# Reading a nanobody's interface with UDP-glucose 4-epimerase

The target is UDP-glucose 4-epimerase from Bacteroidota, possibly just one domain of it: MNKANILVTGGLGYIGSHTSVELINNGYNVTIVDSLINSEKFILERIEKITGKKIPFYEFDITNYKKTSECFKENNFDFVIHFAALNQLMSQLNILIST

The starting binder is a nanobody of 125 residues: QVQLQESGGGLVQAGGSLRLSCAASGRTSGISLMGWFRQAPGKEREFVATIILLISPAYYTDSVKGRFTISRDNAKNTVYLQMNSLKPDDTAVYYCAALISFVDTDVNLSTDFYWGQGTQVTVSS

A model of the two together, with the target as the first chain:
């Protein structure tokens, strides 16, 4: 059964990675975008090990319009969870979420 | 446009409890998460808790873990913050926030944060 295609931006951060695991375990198709500014690539491998699923991953800053447009054209996303925007908001408020 | 209305704030003794509510209305179909922030006098607004609406995992700042619980009503675009074991340091205006993300006709990601007016929580010693 096909479930919705979900884009998770900031998906290798603390909230994003935990949420990506939950989405995959609930049968959603997840694609991750992360710039790796405040996260590490090995988190992707951990998500894949926990879920048993290969996860499409793009390394770029979502504010890059060209790369974002290409990513959206290559995929049929039904929903976006934009943790990169949440993380940016918290940085502007001088608040950091620690693991 | 989305409108957020908080309620449930008030004055409470240390060790007490309060339950905040936030009702979302208007164009709510794109809300991906809702959450609570707080602002004490003379401080910056800080994150408290968030819930991801699609599947309801919740995340908390460290200072409230084990004391605060965020939840949602499946039938409504309403979230709650149950605040137990309240401390004077929890005194703040509590703001509800919602994040909406959507793709416009030009395949652009658009993201809007919406804020409520805030509800005062005062914890006396």
């Amino acid at each position: 059964m096909n479930k919705a295609n979900i884009l998770v931006t900031g998906g290798l951060g603390y909230i994003g990675s935990h949420t990506s695991v939950e989405l995959i375990n609930n049968g959603y198709n997840v694609t991750i975008v992360d710039s790796l500014i405040n996260s590490e690539k090995f988190i992707l491998e951990r998500i894949e090990k926990i879920t048993g699923k290969k996860i499409p991953f793009y390394e770029f800053d979502i504010t890059n319009y060209k790369k974002t447009s290409e990513c959206f054209k290559e995929n049929n996303f039904d929903f976006v969870i934009h943790f990169a925007a949440l993380n940016q908001l918290m940085s502007q408020l001088n608040i950091l979420i620690s693991t | 446009q989305v409108q957020l209305q908080e309620s449930g704030g008030g004055l409470v003794q240390a060790g007490g409890s309060l339950r905040l509510s936030c009702a979302a209305s208007g164009r709510t179909s794109g809300i991906s998460l809702m959450g609570w922030f707080r602002q004490a006098p003379g401080k910056e607004r800080e994150f408290v808790a968030t819930i991801i609406l699609l599947i309801s995992p919740a995340y908390y700042t460290d200072s409230v873990k084990g004391r605060f619980t965020i939840s949602r009503d499946n039938a409504k675009n309403t979230v709650y913050l149950q605040m137990n074991s309240l401390k004077p340091d929890d005194t703040a205006v509590y703001y509800c926030a919602a994040l909406i993300s959507f793709v416009d006709t030009d395949v652009n990601l658009s993201t809007d944060f919406y804020w409520g007016q805030g509800t005062q929580v005062t914890v006396s010693s």

The nanobody's CDR2 loop lies against the target helix bearing I15, T19, E22 and L23. CDR1 and CDR3 meet the target strand around V80, I81 and H82, and CDR3 also reaches the helices carrying target F72 and L86. The framework rests on target L89, M90 and L93.

Every structure and binding verdict here comes from computation, and none from experiment. Numbering runs sequentially along each chain, with no antibody scheme. Each mutant is built from and compared with the template, meaning the best design so far.

## The three loops on strand and helices

Problem: Binder S32, in CDR1, rests against target I81. Say we put S32→V into the binder. Is the prediction a gain, a loss, or no real change in binding?

Solution: A large loss. The mutant cannot be placed on the target with any confidence, so there are no new contacts to read. Perhaps the position has no room for a branched side chain, or needs serine's hydroxyl.

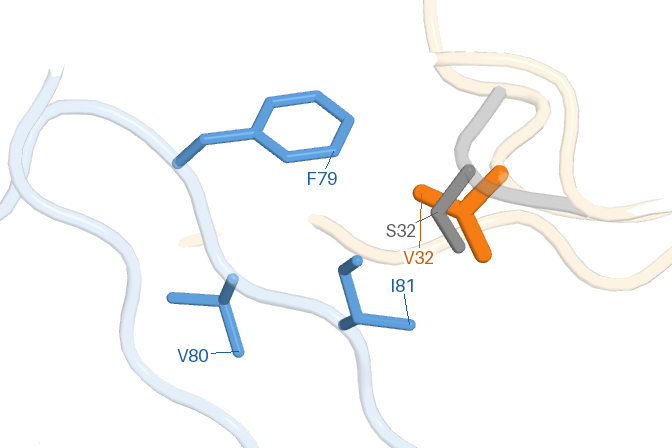
S32→V is shown near target F79, V80 and I81, with the old side chain gray, the new one orange and target residues blue. These views use one predicted model apiece and draw its polar contacts as dashes; the text follows the consensus of the predictions, so the two can differ.

Problem: Binder V107, in CDR3, touches target F72. After V107→I, does predicted binding go down?

Solution: No, it stays about level, and the template keeps valine. Isoleucine holds on to target F72 and also reaches T68, but that added contact apparently buys little.

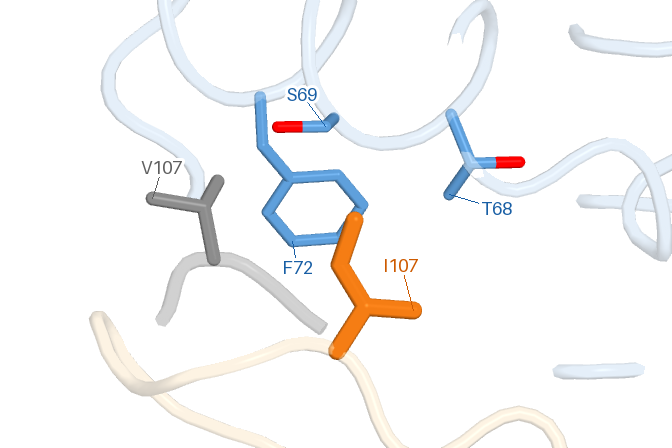
V107→I is shown by target T68, S69 and F72, with the old binder laid onto the new pose.

Problem: Binder P57, in CDR2, only grazes target T19. What is the predicted effect of P57→L on binding?

Solution: Positive, and this mutant becomes the template. Leucine lies against target T19 and E22, probably covering nonpolar parts of their side chains that proline cannot reach. The gain comes even though binder I55 leaves target Y28 and binder L109 leaves target H82.

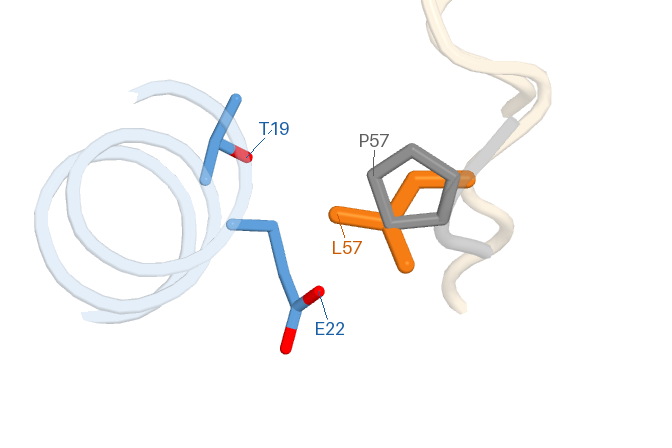
P57→L is shown beside target T19 and E22.

## Along the target from F79 to L89

Problem: In this template, binder T111 in CDR3 has no lasting contact with the target. Suppose we make T111→S. Should we expect gain, loss, or no real change?

Solution: No real change is predicted, so threonine stays. Serine brushes target H82 and A85, and the missing methyl group seems to matter little.

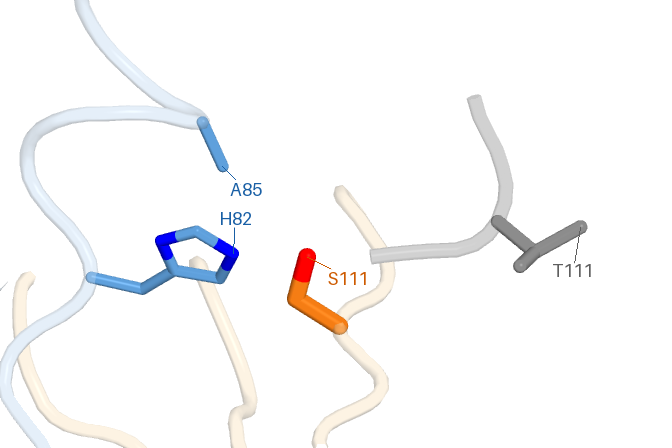
T111→S is shown near target H82 and A85, with the old binder laid onto the new pose.

Problem: Binder L33 touches target F83, binder L99 touches target H82 and A85, and binder F102 skims target V80. With L33→V, L99→Y and F102→W together, does modelled binding fall?

Solution: Yes, it falls. Valine only brushes target I81, tyrosine meets target L86 instead, and tryptophan finds no steady partner. Looser packing around target H82 and F83 may be the cost, but no single replacement can be blamed.

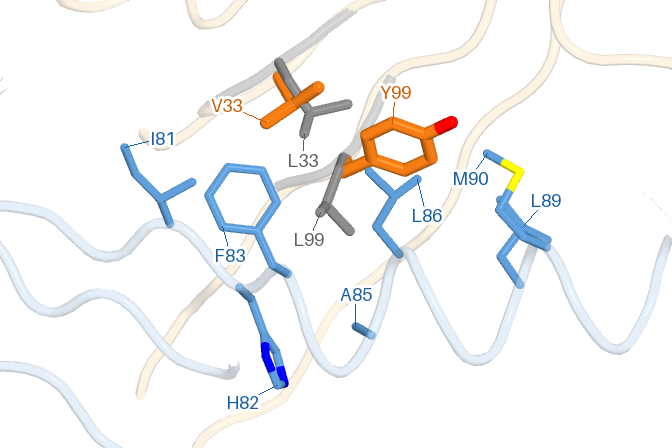
L99→Y and L33→V are shown with target residues including I81, H82, F83 and L86.

Problem: Binder S32 now sits against both target F79 and I81. What verdict describes the computed effect of S32→K on binding?

Solution: Negative. Lysine keeps target F79 but gives up I81. Nonpolar valine and charged lysine both do worse than serine, which suggests that this spot on the strand suits a small side chain.

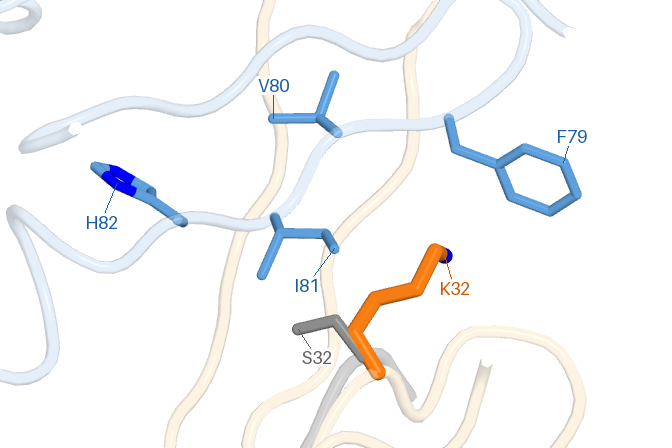
S32→K is shown along target F79, V80, I81 and H82.

Problem: Binder I55 touches target E22 and L23, binder F102 skims target V80, and binder F113 covers target A85, L86 and L89. Say we combine I55→V, F102→G and F113→A. Predicted gain, loss, or no real change?

Solution: Loss. Valine and glycine keep their predecessors' contacts, while alanine loses hold of the target. Removing the ring at binder position 113 is the likeliest cause, although this mutant cannot separate the replacements.

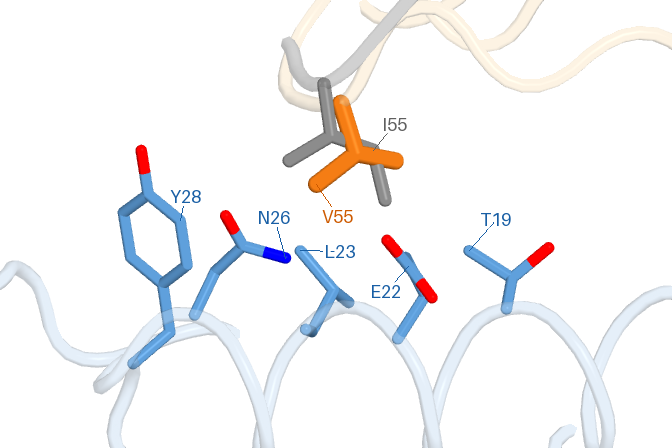
I55→V is shown with target T19, E22, L23, N26 and Y28.

Problem: Take binder F113 alone, with its ring across target A85, L86 and L89. Does F113→L lower predicted binding?

Solution: Yes, it does. Leucine reaches only target L89. Being hydrophobic is apparently not enough here, and the breadth of the ring is probably what spans adjacent turns of the helix.

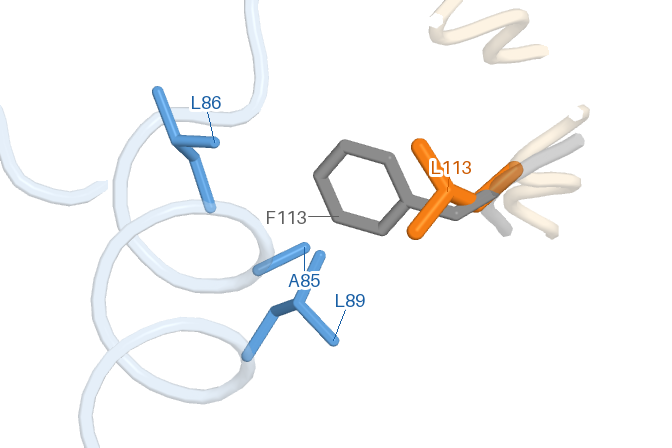
F113→L is shown against target A85, L86 and L89.

## CDR2 and the base of CDR3

Problem: Binder Y59 leans on target I15 and H18, and hydrogen-bonds to the T19 side chain and the backbone of I15 and T19. How does Y59→L affect modelled binding?

Solution: Negatively. Leucine still touches target I15 and H18, but the hydrogen bonds vanish. The whole binder shifts, and its S32 comes away from target F79 and I81. Hydrogen bonds are directional, so tyrosine may help set the binder's position.

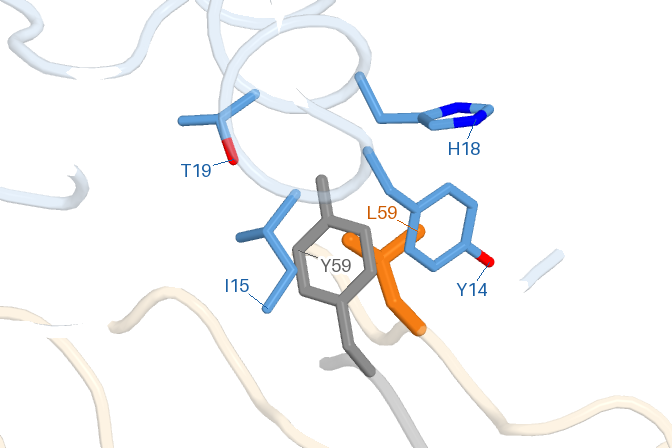
Y59→L is shown with target Y14, I15, H18 and T19.

Problem: Binder D112, in CDR3, has no steady partner on the target. Imagine we introduce D112→P. Does computed binding show a gain, a loss, or no real change?

Solution: No real change, and the template stands. Proline does not engage the target either, so this position seems to tolerate both the lost charge and a stiffer backbone.

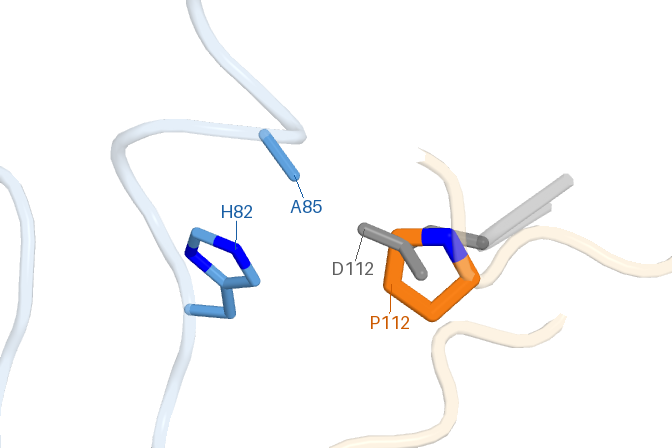
D112→P is shown with target H82 and A85.

Problem: Binder L54, in CDR2, lies against target Y28. After L54→S, is binding expected to drop?

Solution: Yes, steeply. No reliable arrangement of the complex emerges. In the starting design this leucine also touches target I6 and L23, so it plausibly fills a hydrophobic patch that a small, polar serine cannot cover.

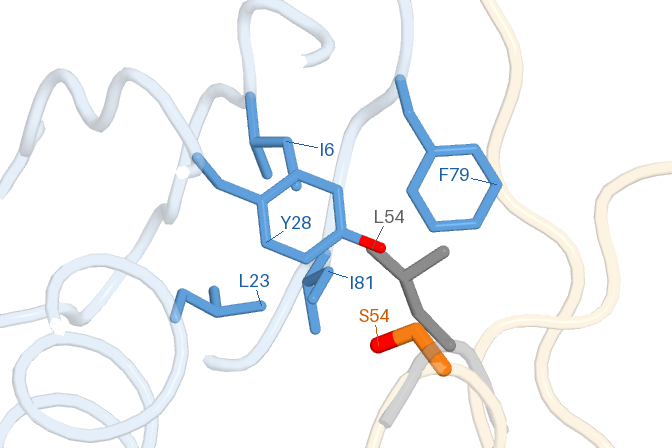
L54→S is shown among target I6, L23, Y28, F79 and I81.

Problem: Binder L99, in CDR3, contacts target H82 and A85. Briefly, what is the predicted effect of L99→S?

Solution: Neutral, and leucine is retained. Serine hardly reaches target H82. Binder S110 gains a backbone hydrogen bond to target H82 as binder S101 loses its bond to the backbone of target V80, so the loop may be adjusting. The same leucine-to-serine replacement can cost much or little depending on its surroundings.

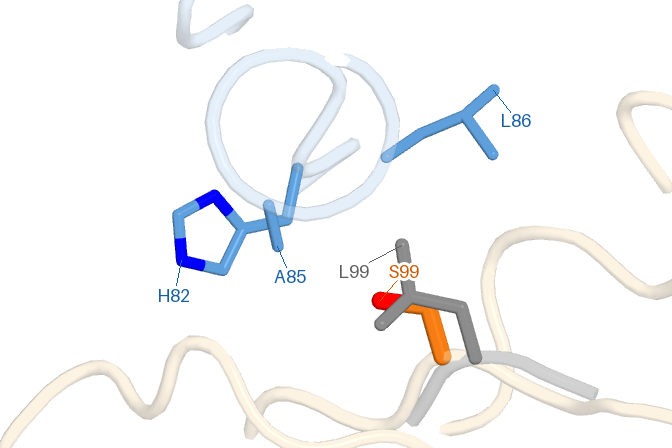
L99→S is shown near target H82, A85 and L86.

Problem: Binder I31 grazes target F79, binder I55 touches target E22 and L23, and binder Y59 meets target I15 and H18 while hydrogen-bonding to I15 and T19. Say we make I31→F, I55→Y and Y59→F. Is gain, loss, or no real change predicted?

Solution: A large loss. Binder F31 nestles among target I6, L23, Y28, F79 and I81, and binder Y55 moves to target N26. Binder F59 touches target Y14, I15 and H18 without hydrogen bonds. The missing hydroxyl or crowding by the new rings could be responsible, but these are not tested apart. New contacts alone do not guarantee a better design.

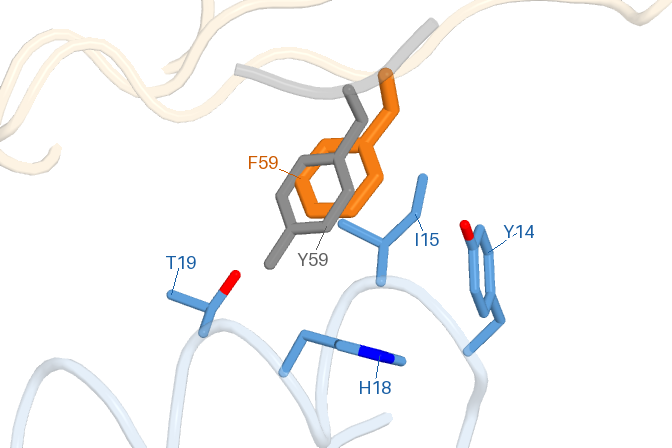
Y59→F is shown with target Y14, I15, H18 and T19.

Problem: Binder L57 bridges target T19 and E22. Does L57→W bring computed binding down?

Solution: Yes, it goes down. Tryptophan keeps target E22 but loses T19. With proline apparently too short and tryptophan perhaps too bulky, leucine seems the closest fit to this stretch of helix.

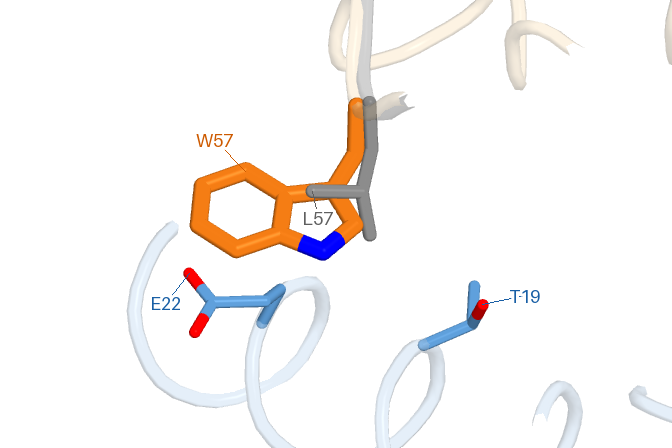
L57→W is shown beside target T19 and E22.

## Around target F72 and F79

Problem: Binder L57 touches target T19 and E22, and binder S101 rests on target V80 and hydrogen-bonds to its backbone. Binder L109 has no steady contact in this template. What is the modelled effect of L57→F, S101→E and L109→Y together?

Solution: Negative, and strongly so. Phenylalanine keeps only target E22. Glutamate stays on target V80 but bonds to the backbone of H82, and tyrosine contacts target I62, F72, V80 and H82. Losing target T19 echoes the tryptophan mutant, and a charge beside a hydrophobic strand may be costly, but each replacement's share is unknown.

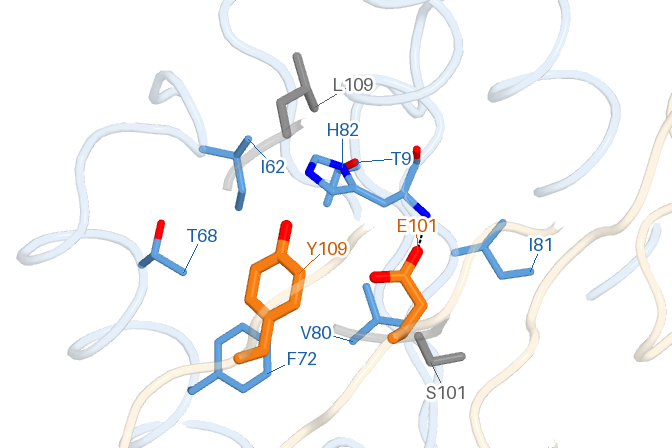
L109→Y and S101→E are shown with target residues including I62, F72, V80 and H82, with the old binder laid onto the new pose.

Problem: Binder I31, in CDR1, makes only glancing contact with target F79. Suppose we try I31→M. Gain, loss, or no real change in predicted binding?

Solution: Gain, and this mutant becomes the template. Methionine also just grazes target F79, so its own contacts do not explain the result. Elsewhere, binder N108 meets target Y65, and binder L109 and T111 meet target H82. Binder L33 leaves target F83, and binder S101 loses its hydrogen bond to target V80. The benefit may be indirect.

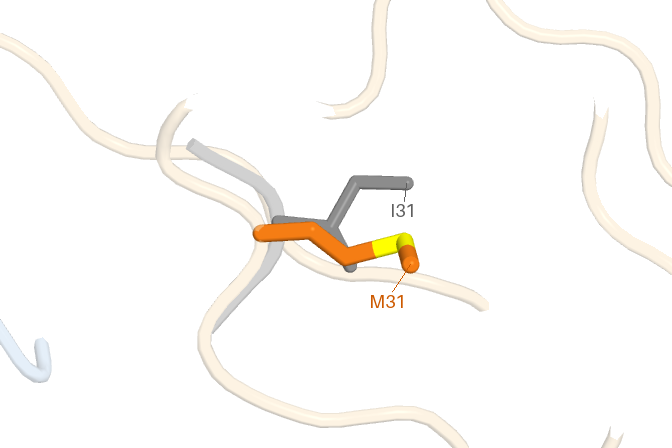
I31→M is shown with no target residue near enough to draw.

Problem: Binder I55 now touches target E22, L23 and N26, binder V107 touches target F72, and binder T111 touches target H82. After I55→V, V107→N and T111→S, does predicted binding decline?

Solution: No, it rises, and all three replacements enter the template. Valine keeps target E22 and L23, serine keeps target H82, and asparagine spreads across target S69, F72 and K73. Binder L54 also gains target F79, though it leaves Y28, and binder L109 gains target F72. An amide may suit the polar neighbours of target F72, but asparagine is never tested alone, so the credit belongs to the set.

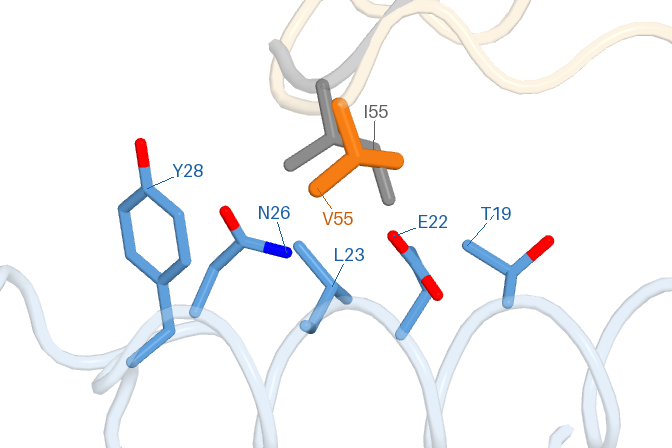
I55→V is shown with target T19, E22, L23, N26 and Y28.

Problem: Binder L109 now sits among target I62, F72, V80 and H82. What verdict sums up the expected effect of L109→Q on binding?

Solution: Negative. Glutamine retains only target F72, and a new hydrogen bond from binder N108 to target Y65 does not make up the difference. This largely hydrophobic pocket probably compensates an amide poorly for the water it sheds.

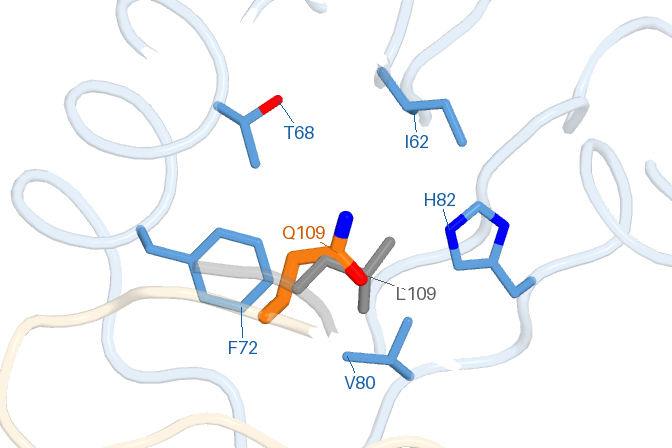
L109→Q is shown among target I62, T68, F72, V80 and H82.

Problem: Binder G30, in CDR1, lightly brushes target F79. Say we introduce G30→Q. Is the computed result a gain, a loss, or no real change?

Solution: No real change, so glycine stays. Glutamine also only skims target F79, suggesting that its side chain adds little to the interface.

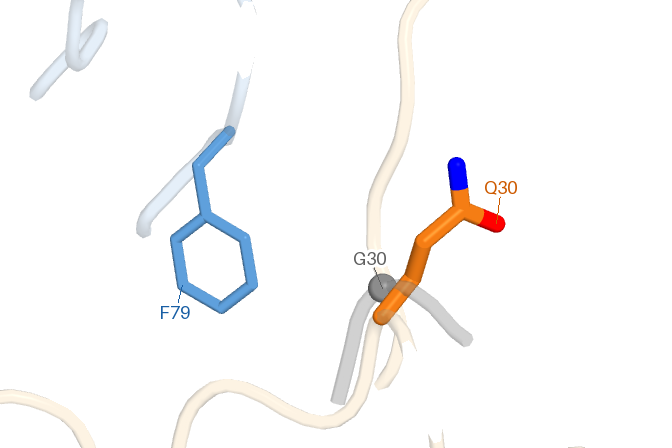
G30→Q is shown near target F79.

## The interface as a whole

The best design carries I31→M, I55→V, P57→L, V107→N and T111→S. It is predicted to bind far better than the starting nanobody, and its interface is modelled with confidence.

Its sequence is: QVQLQESGGGLVQAGGSLRLSCAASGRTSGMSLMGWFRQAPGKEREFVATIILLVSLAYYTDSVKGRFTISRDNAKNTVYLQMNSLKPDDTAVYYCAALISFVDTDNNLSSDFYWGQGTQVTVSS

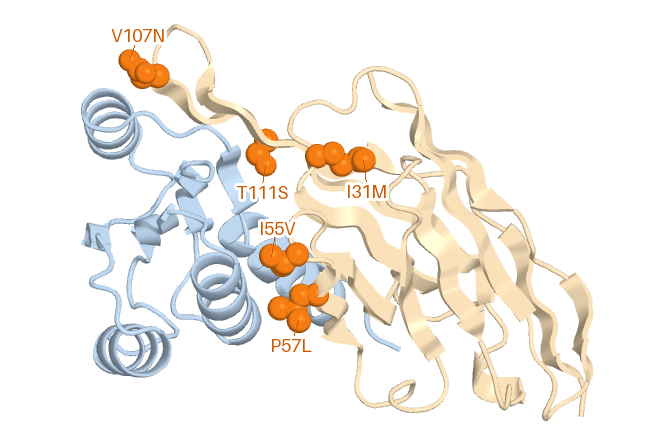
The final complex is shown with the target pale blue, the binder pale orange and the side chains that differ from the start as orange spheres.

What, then, does this target want? Along the helix carrying target I15 to L23, the predictions favor a hydrogen-bonding tyrosine at binder position 59 and leucine at 57, where an aromatic ring loses touch with target T19. They also favor a hydrophobic residue at binder position 54, against target I6, L23 and F79.

On the rest of the surface, they favor a small serine at binder position 32, leucine at binder position 109 in the pocket by target F72 and V80, and a broad phenylalanine at binder position 113 across target A85, L86 and L89. Binder M31 helps for unclear reasons, and binder V55, N107 and S111 are favored as a group. Binder positions 30, 99 and 112 tolerate the single replacements tried there.

The predictions argue against enlarging binder S32, shrinking binder F113, removing the hydrogen bonds of binder Y59, or putting polar side chains in place of binder L54 and L109.